# Swapping side chains on a nanobody against a DUF7768 protein

The target is a DUF7768 domain-containing protein from Selenomonas, possibly just one domain of it: MNASFPIIYICSAYRNNPRVNIMRAREYCRFAVRRGCIPLAPHLLFPQFMSEEQDRELAIHMNFVLLRQCKELWAFGMEITEGMQMEIAKARSLCIPVRYYNTKCEEVVWG

The starting binder is a nanobody: QVQLQESGGGLVQAGGSLRLSCAASGNTSSISIMGWYRQAPGKEREFVAAISWRGSTDYADSVKGRFTISRDNAKNTVYLQMNSLKPEDTAVYYCASDDSKYWGQGTQVTVSS

Predicted complex (target, then binder):
């Protein structure tokens, strides 16, 4: 095995339907694994011990700390939510490449 | 847009079975997850089961082992096989897709003791 796999920040919706969005995020992570990457999906991790109501600002800050360690951000979904927009904007400010995928993991090219 | 049509609801005795169907039409190529929710009178709508286009499933704890969700991608139809029904399963069952953006009109399931 090579010395490292690139770490990819998995950016996708969570809040509006957590149960369904968790199912989707797991599939996005599997897609990244199949492409030889390490998926980093904080919205699959932090909600296990942090609450949206009490910890949202802290979780956003932690997400940005983790994003800084990623080679790219991959944004998934048919719509870009407010939370995703913040993460995408942060990635761009850090010069981290952003790629867009639909919910079936097909890359979308936006001009 | 997407339209969802439920069928298969009805009256059944406790311990019995029903099979619900949800047919999707319209721009179905964008649908990645479909699921079932239910709402009993005076209660909030609750999650029952969901299935992804790759076949991954998730179930509410109250229905695990009794309900099975399945999908026929060629027909854009999702099924909910409900076995060992209990009076507390009585509710209007709704089909939903794409983070609950599209909803069916609901089908009544009544389980009598």
């Amino acid at each position: 095995m090579n010395a490292s796999f690139p770490i990819i920040y998995i950016c996708s919706a969570y809040r509006n339907n957590p149960r369904v969005n968790i199912m989707r995020a797991r599939e996005y992570c599997r897609f990244a694994v199949r492409r030889g990457c390490i998926p980093l999906a904080p919205h699959l991790l932090f909600p296990q011990f942090m609450s949206e109501e009490q910890d949202r600002e802290l979780a956003i800050h932690m997400n940005f700390v983790l994003l800084r360690q990623c080679k790219e951000l991959w944004a998934f979904g048919m719509e870009i939510t407010e939370g995703m927009q913040m993460e995408i904007a942060k990635a761009r400010s850090l010069c981290i490449p952003v790629r867009y995928y639909n919910t079936k993991c097909e890359e979308v090219v936006w001009g | 847009q997407v339209q969802l049509q439920e069928s298969g609801g009805g009256l059944v005795q406790a311990g019995g079975s029903l099979r619900l169907s949800c047919a999707a039409s319209g721009n179905t190529s964008s649908i990645s997850i479909m699921g079932w929710y239910r709402q009993a009178p005076g209660k909030e709508r609750e999650f029952v089961a969901a299935i992804s286009w790759r076949g991954s499933t998730d179930y509410a704890d109250s229905v695990k082992g009794r309900f099975t969700i399945s999908r026929d991608n060629a027909k854009n139809t999702v099924y909910l096989q409900m076995n060992s029904l209990k009076p507390e399963d009585t509710a209007v069952y709704y089909c939903a897709s794409d983070d609950s953006k599209y909803w069916g009109q609901g089908t009544q399931v009544t389980v009598s003791s």

Residues are numbered sequentially along each chain, with no antibody scheme. The site on the target combines helical residues (Arg19, Val20, Met23, Arg24, Glu27, Arg30 and Arg34) with loop residues (Asn16, Asn17, Thr103, Lys104 and Cys105).

Every structure and outcome here comes from computation, with nothing measured in an assay. Each round makes swaps in the nanobody and compares the result with the parent sequence, the best design so far.

## Round 1: I51V + S52T + W53D

Problem: In CDR2, Ile51 grazes target Met23, Ser52 hydrogen-bonds to target Glu27, and Trp53 rests against target Lys104. What happens when all three change?

Solution: The combination is predicted to be deleterious, and the parent stays. No reliable pose emerges. Losing the broad tryptophan ring may matter, but the swaps cannot be separated.

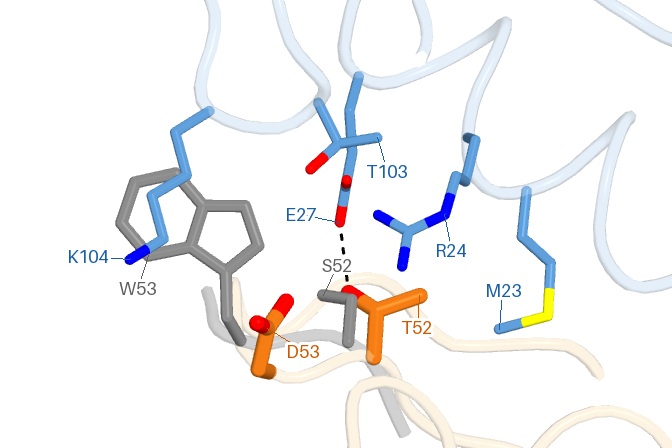
S52T and W53D near target Met23, Glu27 and Lys104, with old side chains in gray, new ones in orange and target residues in blue. The close-ups each come from a single predicted structure, whose polar contacts are dashed; the text follows the consensus of the predictions, so the two can differ.

## Round 2: Y59K + D99H

Problem: Tyr59 in CDR2 brushes target Arg19, while Asp99 in CDR3 packs against target Asn17 and forms a salt bridge with Arg24. How do lysine and histidine fare?

Solution: They are predicted to be strongly deleterious and are dropped. The complex cannot be modelled with confidence. Both make the binder less negative near arginines, a plausible cost.

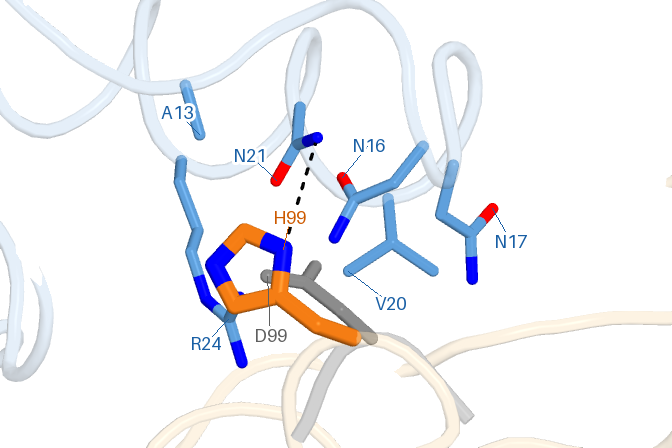
D99H with target Asn17, Val20 and Arg24.

## Round 3: S29A

Problem: Ser29 in CDR1 makes a backbone hydrogen bond to target Lys104. What does removing its hydroxyl do?

Solution: The predicted effect is neutral, so the parent is unchanged. Ala29 keeps the bond, which presumably needs no particular side chain, and binder Ser32 picks up packing against target Thr103.

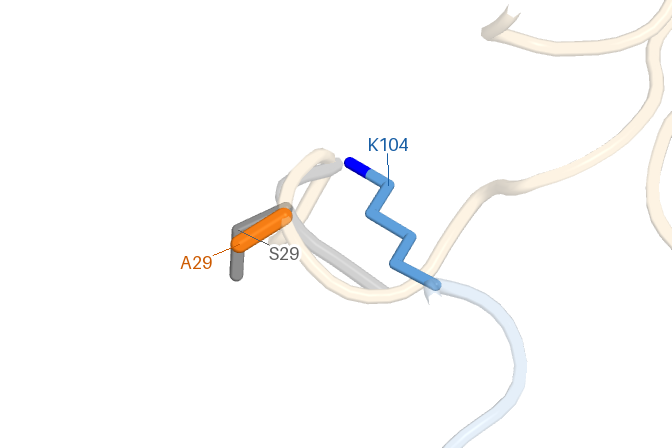
S29A beside target Lys104.

## Round 4: Y59F

Problem: Binder Tyr59 has only glancing contact with target Arg19. Does its hydroxyl matter?

Solution: This swap is predicted to be neutral and is not kept. Phe59 touches the arginine just as lightly.

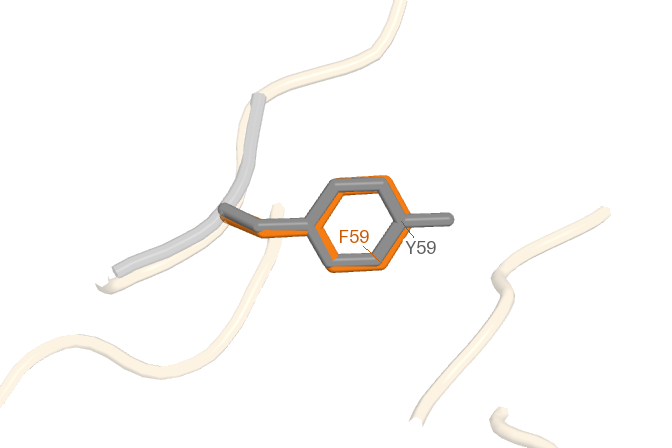
Y59F, with no target residue close enough to draw.

## Round 5: I33T + D99E

Problem: Ile33 in CDR1 lies against target Val20, Met23 and Arg24, and binder Asp99 meets target Asn17 and Arg24. What comes of a polar threonine and a longer acid?

Solution: A strongly deleterious effect is predicted, with no dependable pose, and the parent stands. Threonine may cover the greasy patch poorly and glutamate may misplace the charge. Either could be responsible.

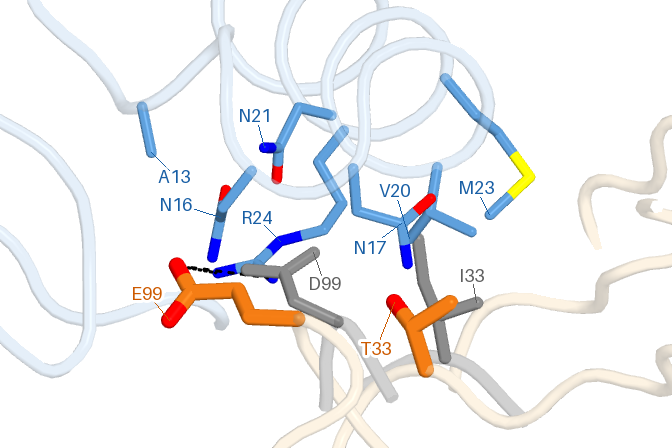
I33T and D99E with target Asn17, Val20, Met23 and Arg24.

## Round 6: S52D

Problem: Binder Ser52 hydrogen-bonds to target Glu27. How does aspartate do here?

Solution: It is predicted to be highly deleterious and is discarded. No confident binding mode remains, probably because the swap sets one carboxylate against another.

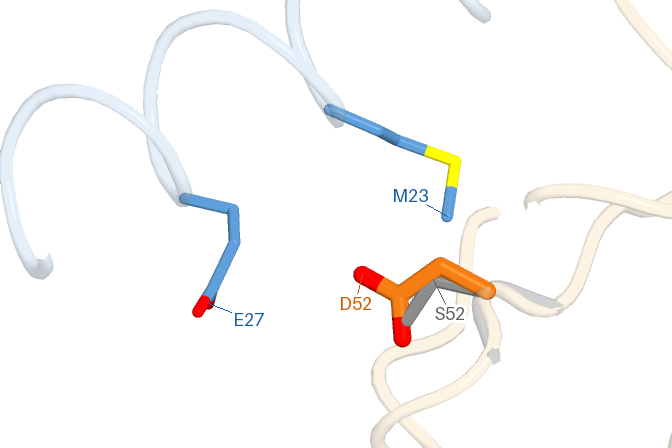
S52D near target Met23 and Glu27.

## Round 7: S29A + S32D + S100N

Problem: Ser29 bonds through the backbone to target Lys104, Ser32 hydrogen-bonds to target Arg24, and Ser100 in CDR3 does so to target Asn17. What follows from replacing these binder serines?

Solution: The trio is predicted to be beneficial and becomes the parent sequence. Ala29 keeps its backbone bond, while Asn100 only skims target Asn17. Asp32 forms a salt bridge with target Arg24 and packs against Thr103 and Lys104. An acid suits that basic corner and is the likeliest source of the gain, though it is not tested alone.

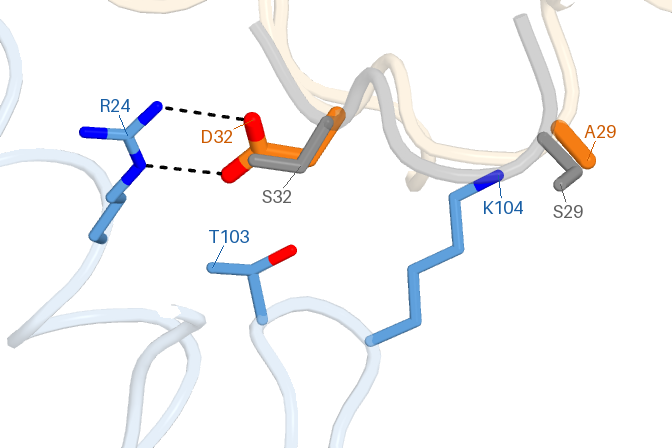
S29A and S32D with target Arg24, Thr103 and Lys104.

## Round 8: D32L + R54P + D58L

Problem: Binder Asp32 pairs with target Arg24, and Arg54 lies on target Glu27, near the like-charged Arg34. Binder Asp58 bridges to target Arg19 and packs against Met23. What if all three become nonpolar?

Solution: The prediction is strongly deleterious, leaving the parent in place. No trustworthy pose is found. The acids' salt bridges become impossible, and proline may also distort CDR2.

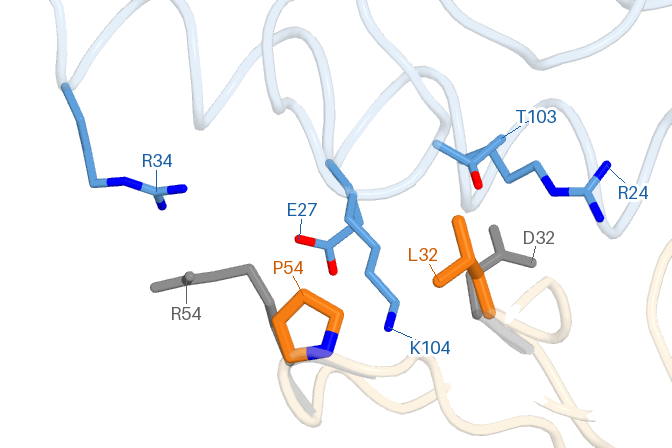
D32L and R54P with target Arg24, Glu27, Arg34 and Lys104.

## Round 9: D58R

Problem: Asp58 in CDR2 ion-pairs with target Arg19 and leans on Met23. What does reversing its charge do?

Solution: The reversal is predicted to be severely deleterious and is rejected. The binder has no confident placement, likely because arginine now faces arginine.

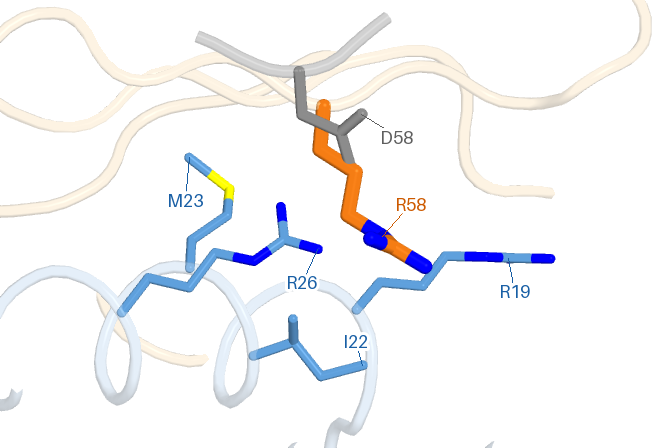
D58R beside target Arg19, Met23 and Arg26.

## Round 10: D32S + S52D + R54D

Problem: Binder Asp32 bridges to target Arg24, while Ser52 and Arg54 both contact target Glu27. What happens when CDR1 gives up an acid and CDR2 gains two?

Solution: This set is predicted to be strongly deleterious, gives no reliable complex and is not kept. S52D was already costly alone, so little can be concluded about the other swaps.

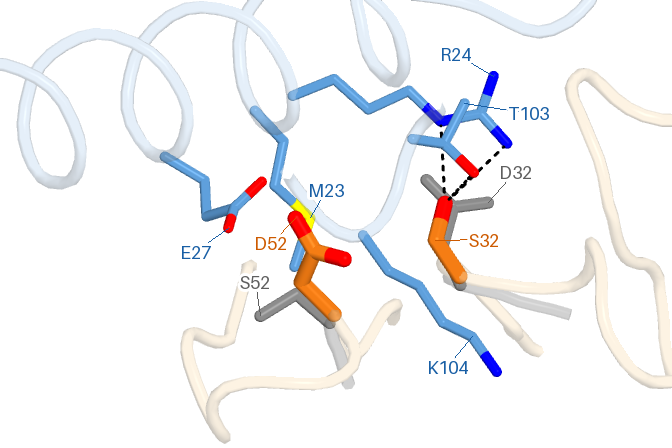
D32S and S52D with target Arg24, Glu27 and Lys104.

## Round 11: S52K

Problem: Binder Ser52 both hydrogen-bonds to target Glu27 and packs against it. How does a positive side chain fare?

Solution: Lysine is predicted to be highly deleterious, so serine stays. No confident pose shows why. Target Met23 and Arg24 are also close, and this spot may be too enclosed for a charge of either sign.

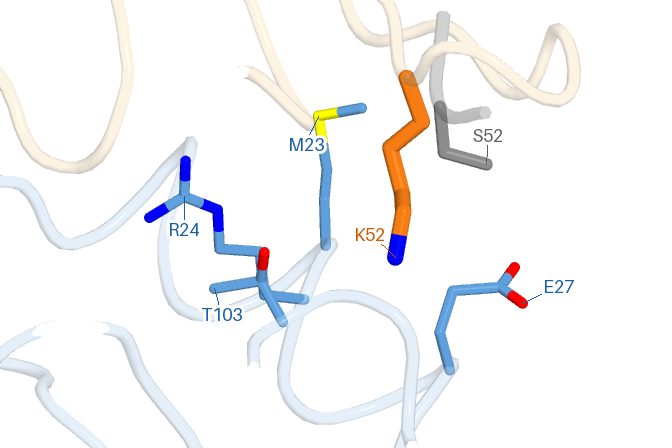
S52K among target Met23, Arg24 and Glu27.

## Round 12: A29P

Problem: Binder Ala29 has a backbone hydrogen bond to target Lys104. What does a rigid proline change?

Solution: It is predicted to be neutral, and the parent keeps alanine. The bond survives. Proline has no amide hydrogen, so the binder's carbonyl is probably the group involved.

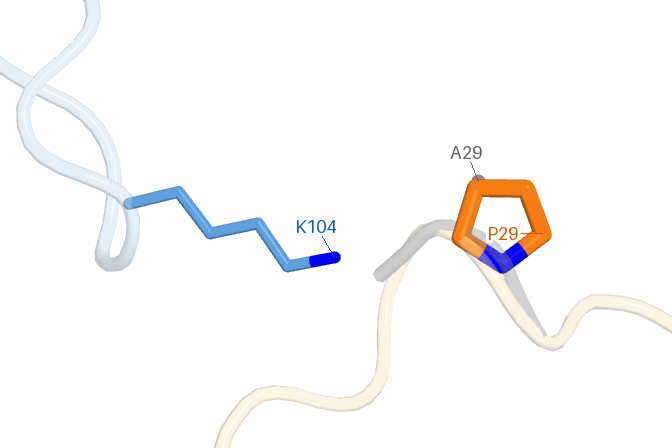
A29P beside target Lys104.

## Round 13: D32E + S56G + N100E

Problem: Binder Asp32 pairs with target Arg24, Ser56 in CDR2 hydrogen-bonds to target Glu27 and Arg30, and Asn100 grazes target Asn17. What do two glutamates and a glycine bring?

Solution: Together they are predicted to be strongly deleterious, and none is carried forward. The pose is uncertain. Glu32 may overreach and Gly56 has no hydroxyl to offer, but neither is isolated.

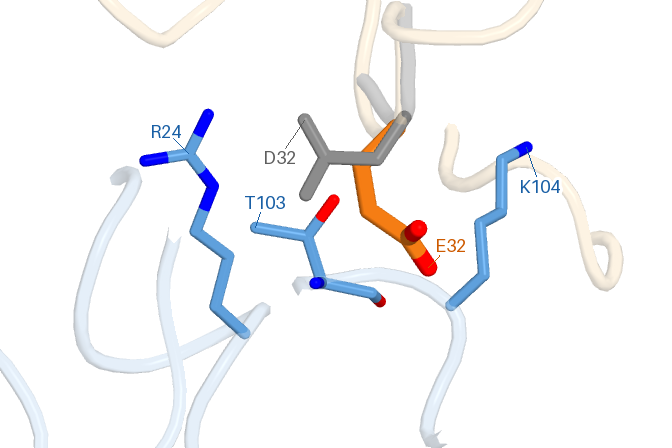
D32E with target Arg24, Thr103 and Lys104.

## Round 14: D99E

Problem: Binder Asp99 forms a salt bridge with target Arg24. What does one extra methylene do on its own?

Solution: The swap is predicted to be severely deleterious and is dropped. No confident complex forms. Since the charge is unchanged, reach or fit probably matters, and this swap could be enough to explain round 5.

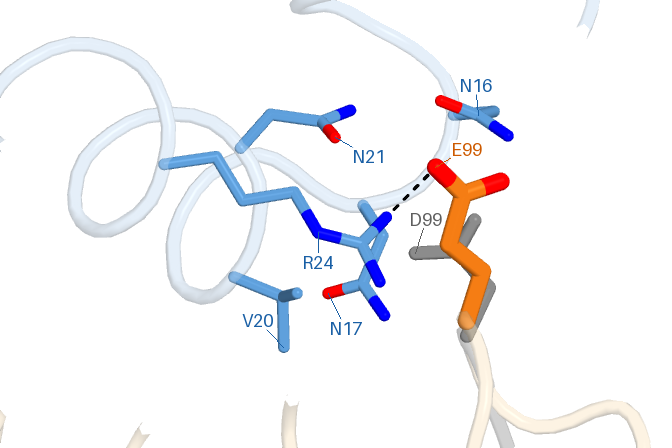
D99E near target Asn17, Val20 and Arg24.

## Round 15: I31L

Problem: Ile31 in CDR1 makes a backbone hydrogen bond to target Lys104. How does its isomer compare?

Solution: Leucine is predicted to be deleterious, and the parent stands. Leu31 holds no consistent contact with the target. Isoleucine's branching may help shape the loop so that the backbone can reach.

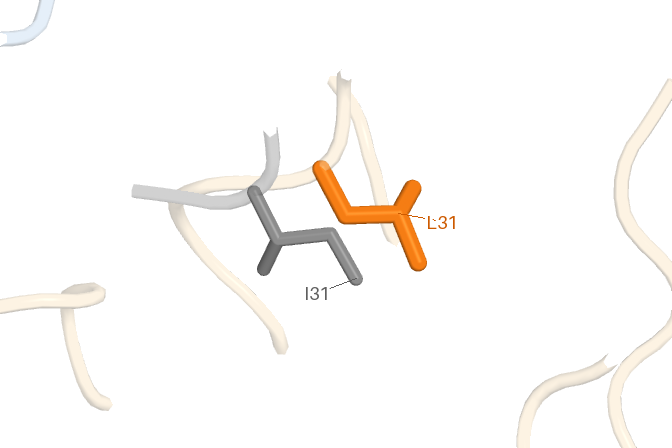
I31L, with no target residue near enough to draw.

## Round 16: Y59F

Problem: Binder Tyr59 still just brushes target Arg19. What does phenylalanine do in the current parent?

Solution: This time it is predicted to be beneficial, and it joins the parent sequence. Phe59 makes the same faint contact, so the contacts explain neither the gain nor the difference from round 4.

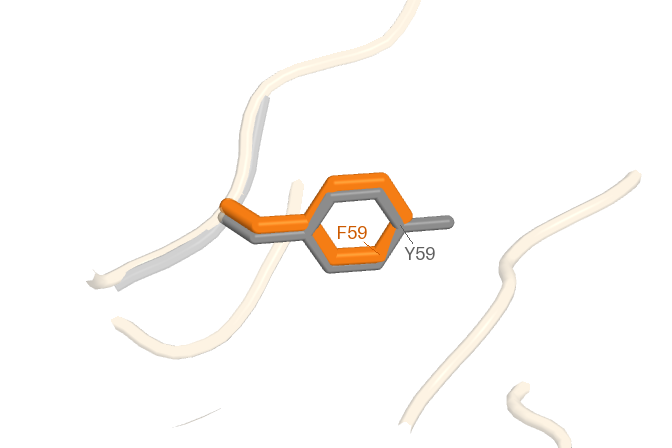
Y59F, shown with no target residue in drawing range.

## Round 17: S52W + D58Q + D98M

Problem: Binder Ser52 contacts target Glu27, Asp58 bridges to target Arg19, and Asp98 in CDR3 has no stable contact in this parent. How do larger, uncharged residues fare?

Solution: The predicted effect is strongly deleterious, with no credible pose, and the parent is retained. Tryptophan may be too bulky and glutamine cannot form a salt bridge, though the blame cannot be divided.

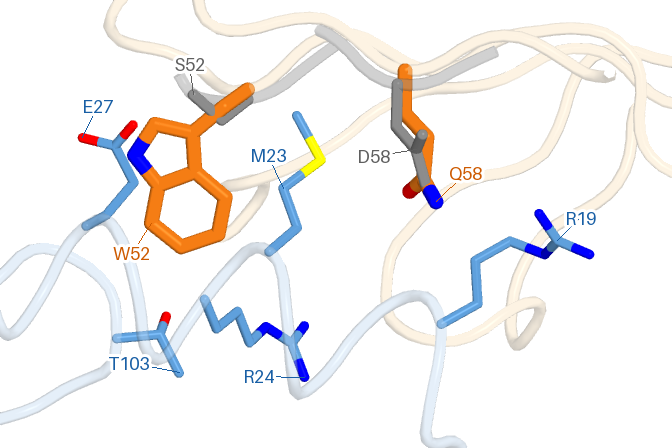
S52W and D58Q with target Arg19, Met23 and Glu27.

## Round 18: S52L + R54K

Problem: Binder Ser52 hydrogen-bonds to target Glu27, and Arg54 packs against that glutamate near target Arg34. What happens with leucine and lysine?

Solution: The pair is predicted to be beneficial and gives a new parent sequence. Leu52 packs against target Met23, Arg24 and Glu27, while Lys54 keeps the arginine's contacts, including the nearby like charge. Elsewhere, binder Asp32 gains packing on target Lys104, and binder Ser56 loses its bond to target Glu27.

Leucine plausibly fills a space lined by methionine and the hydrocarbon stems of charged residues, which would fit the poor showing of aspartate and lysine at 52. Still, R54K may share the credit.

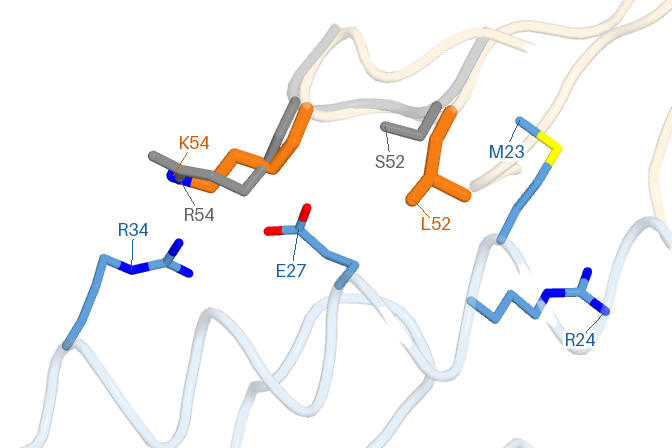
S52L and R54K with target Met23, Arg24, Glu27 and Arg34.

## Round 19: D32N

Problem: Binder Asp32 bridges to target Arg24 and packs against Thr103 and Lys104. What does an amide of similar shape do?

Solution: Asparagine is predicted to be strongly deleterious, so aspartate stays. Asn32 hydrogen-bonds to target Arg24 and the backbone of Thr103, and still packs against Thr103. The salt bridge and Lys104 packing are gone, suggesting that hydrogen bonds cannot stand in for the charge.

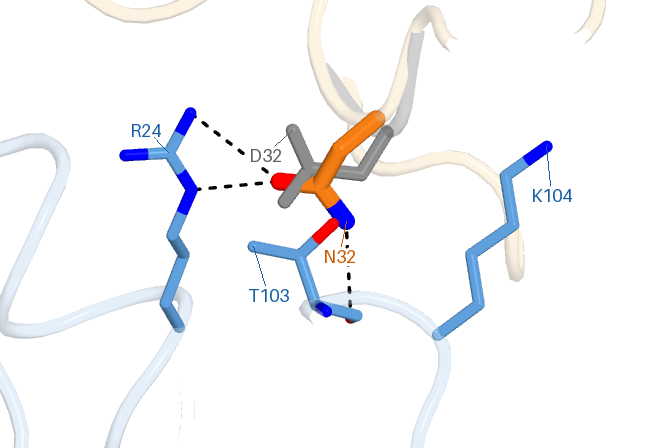
D32N with target Arg24, Thr103 and Lys104.

## The final design

The best design comes from round 18 and carries S29A + S32D + S52L + R54K + Y59F + S100N. It is predicted to be far better than the start, with a confidently modelled interface.

Its sequence is: QVQLQESGGGLVQAGGSLRLSCAASGNTASIDIMGWYRQAPGKEREFVAAILWKGSTDFADSVKGRFTISRDNAKNTVYLQMNSLKPEDTAVYYCASDDNKYWGQGTQVTVSS

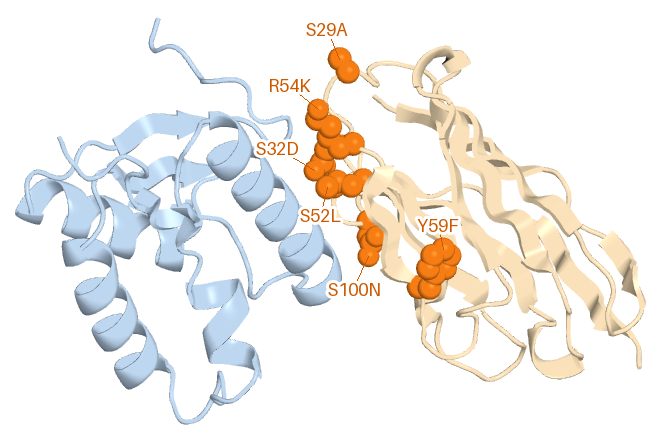
The final complex, with the target in pale blue, the binder in pale orange and side chains that differ from the start as orange spheres.

## What this target wants

The predictions favor aspartates facing the target's arginines: binder Asp32 and Asp99 at Arg24, and Asp58 at Arg19. Single swaps argue against neutralizing 32, lengthening 99 or reversing the charge at 58.

They also favor nonpolar packing around target Val20 and Met23, supplied by binder Ile33, Ala50 and Leu52, with framework Phe47 against target Arg19. At 52, the best design has a medium-sized hydrophobic residue, and charges of either sign are best avoided.

The target's Thr103 and Lys104 are met by binder Trp53 and Asp32, along with backbone bonds from 29 and 31. Position 29 accepts serine, alanine or proline, whereas 31 prefers isoleucine to leucine. At the edges, binder Ser56 bonds to target Arg30, Lys54 rests on target Glu27, and Phe59 helps in one background only. Above all, the predictions advise against assuming that a conservative swap is safe, since D32N, D99E and I31L each fare worse than their parent.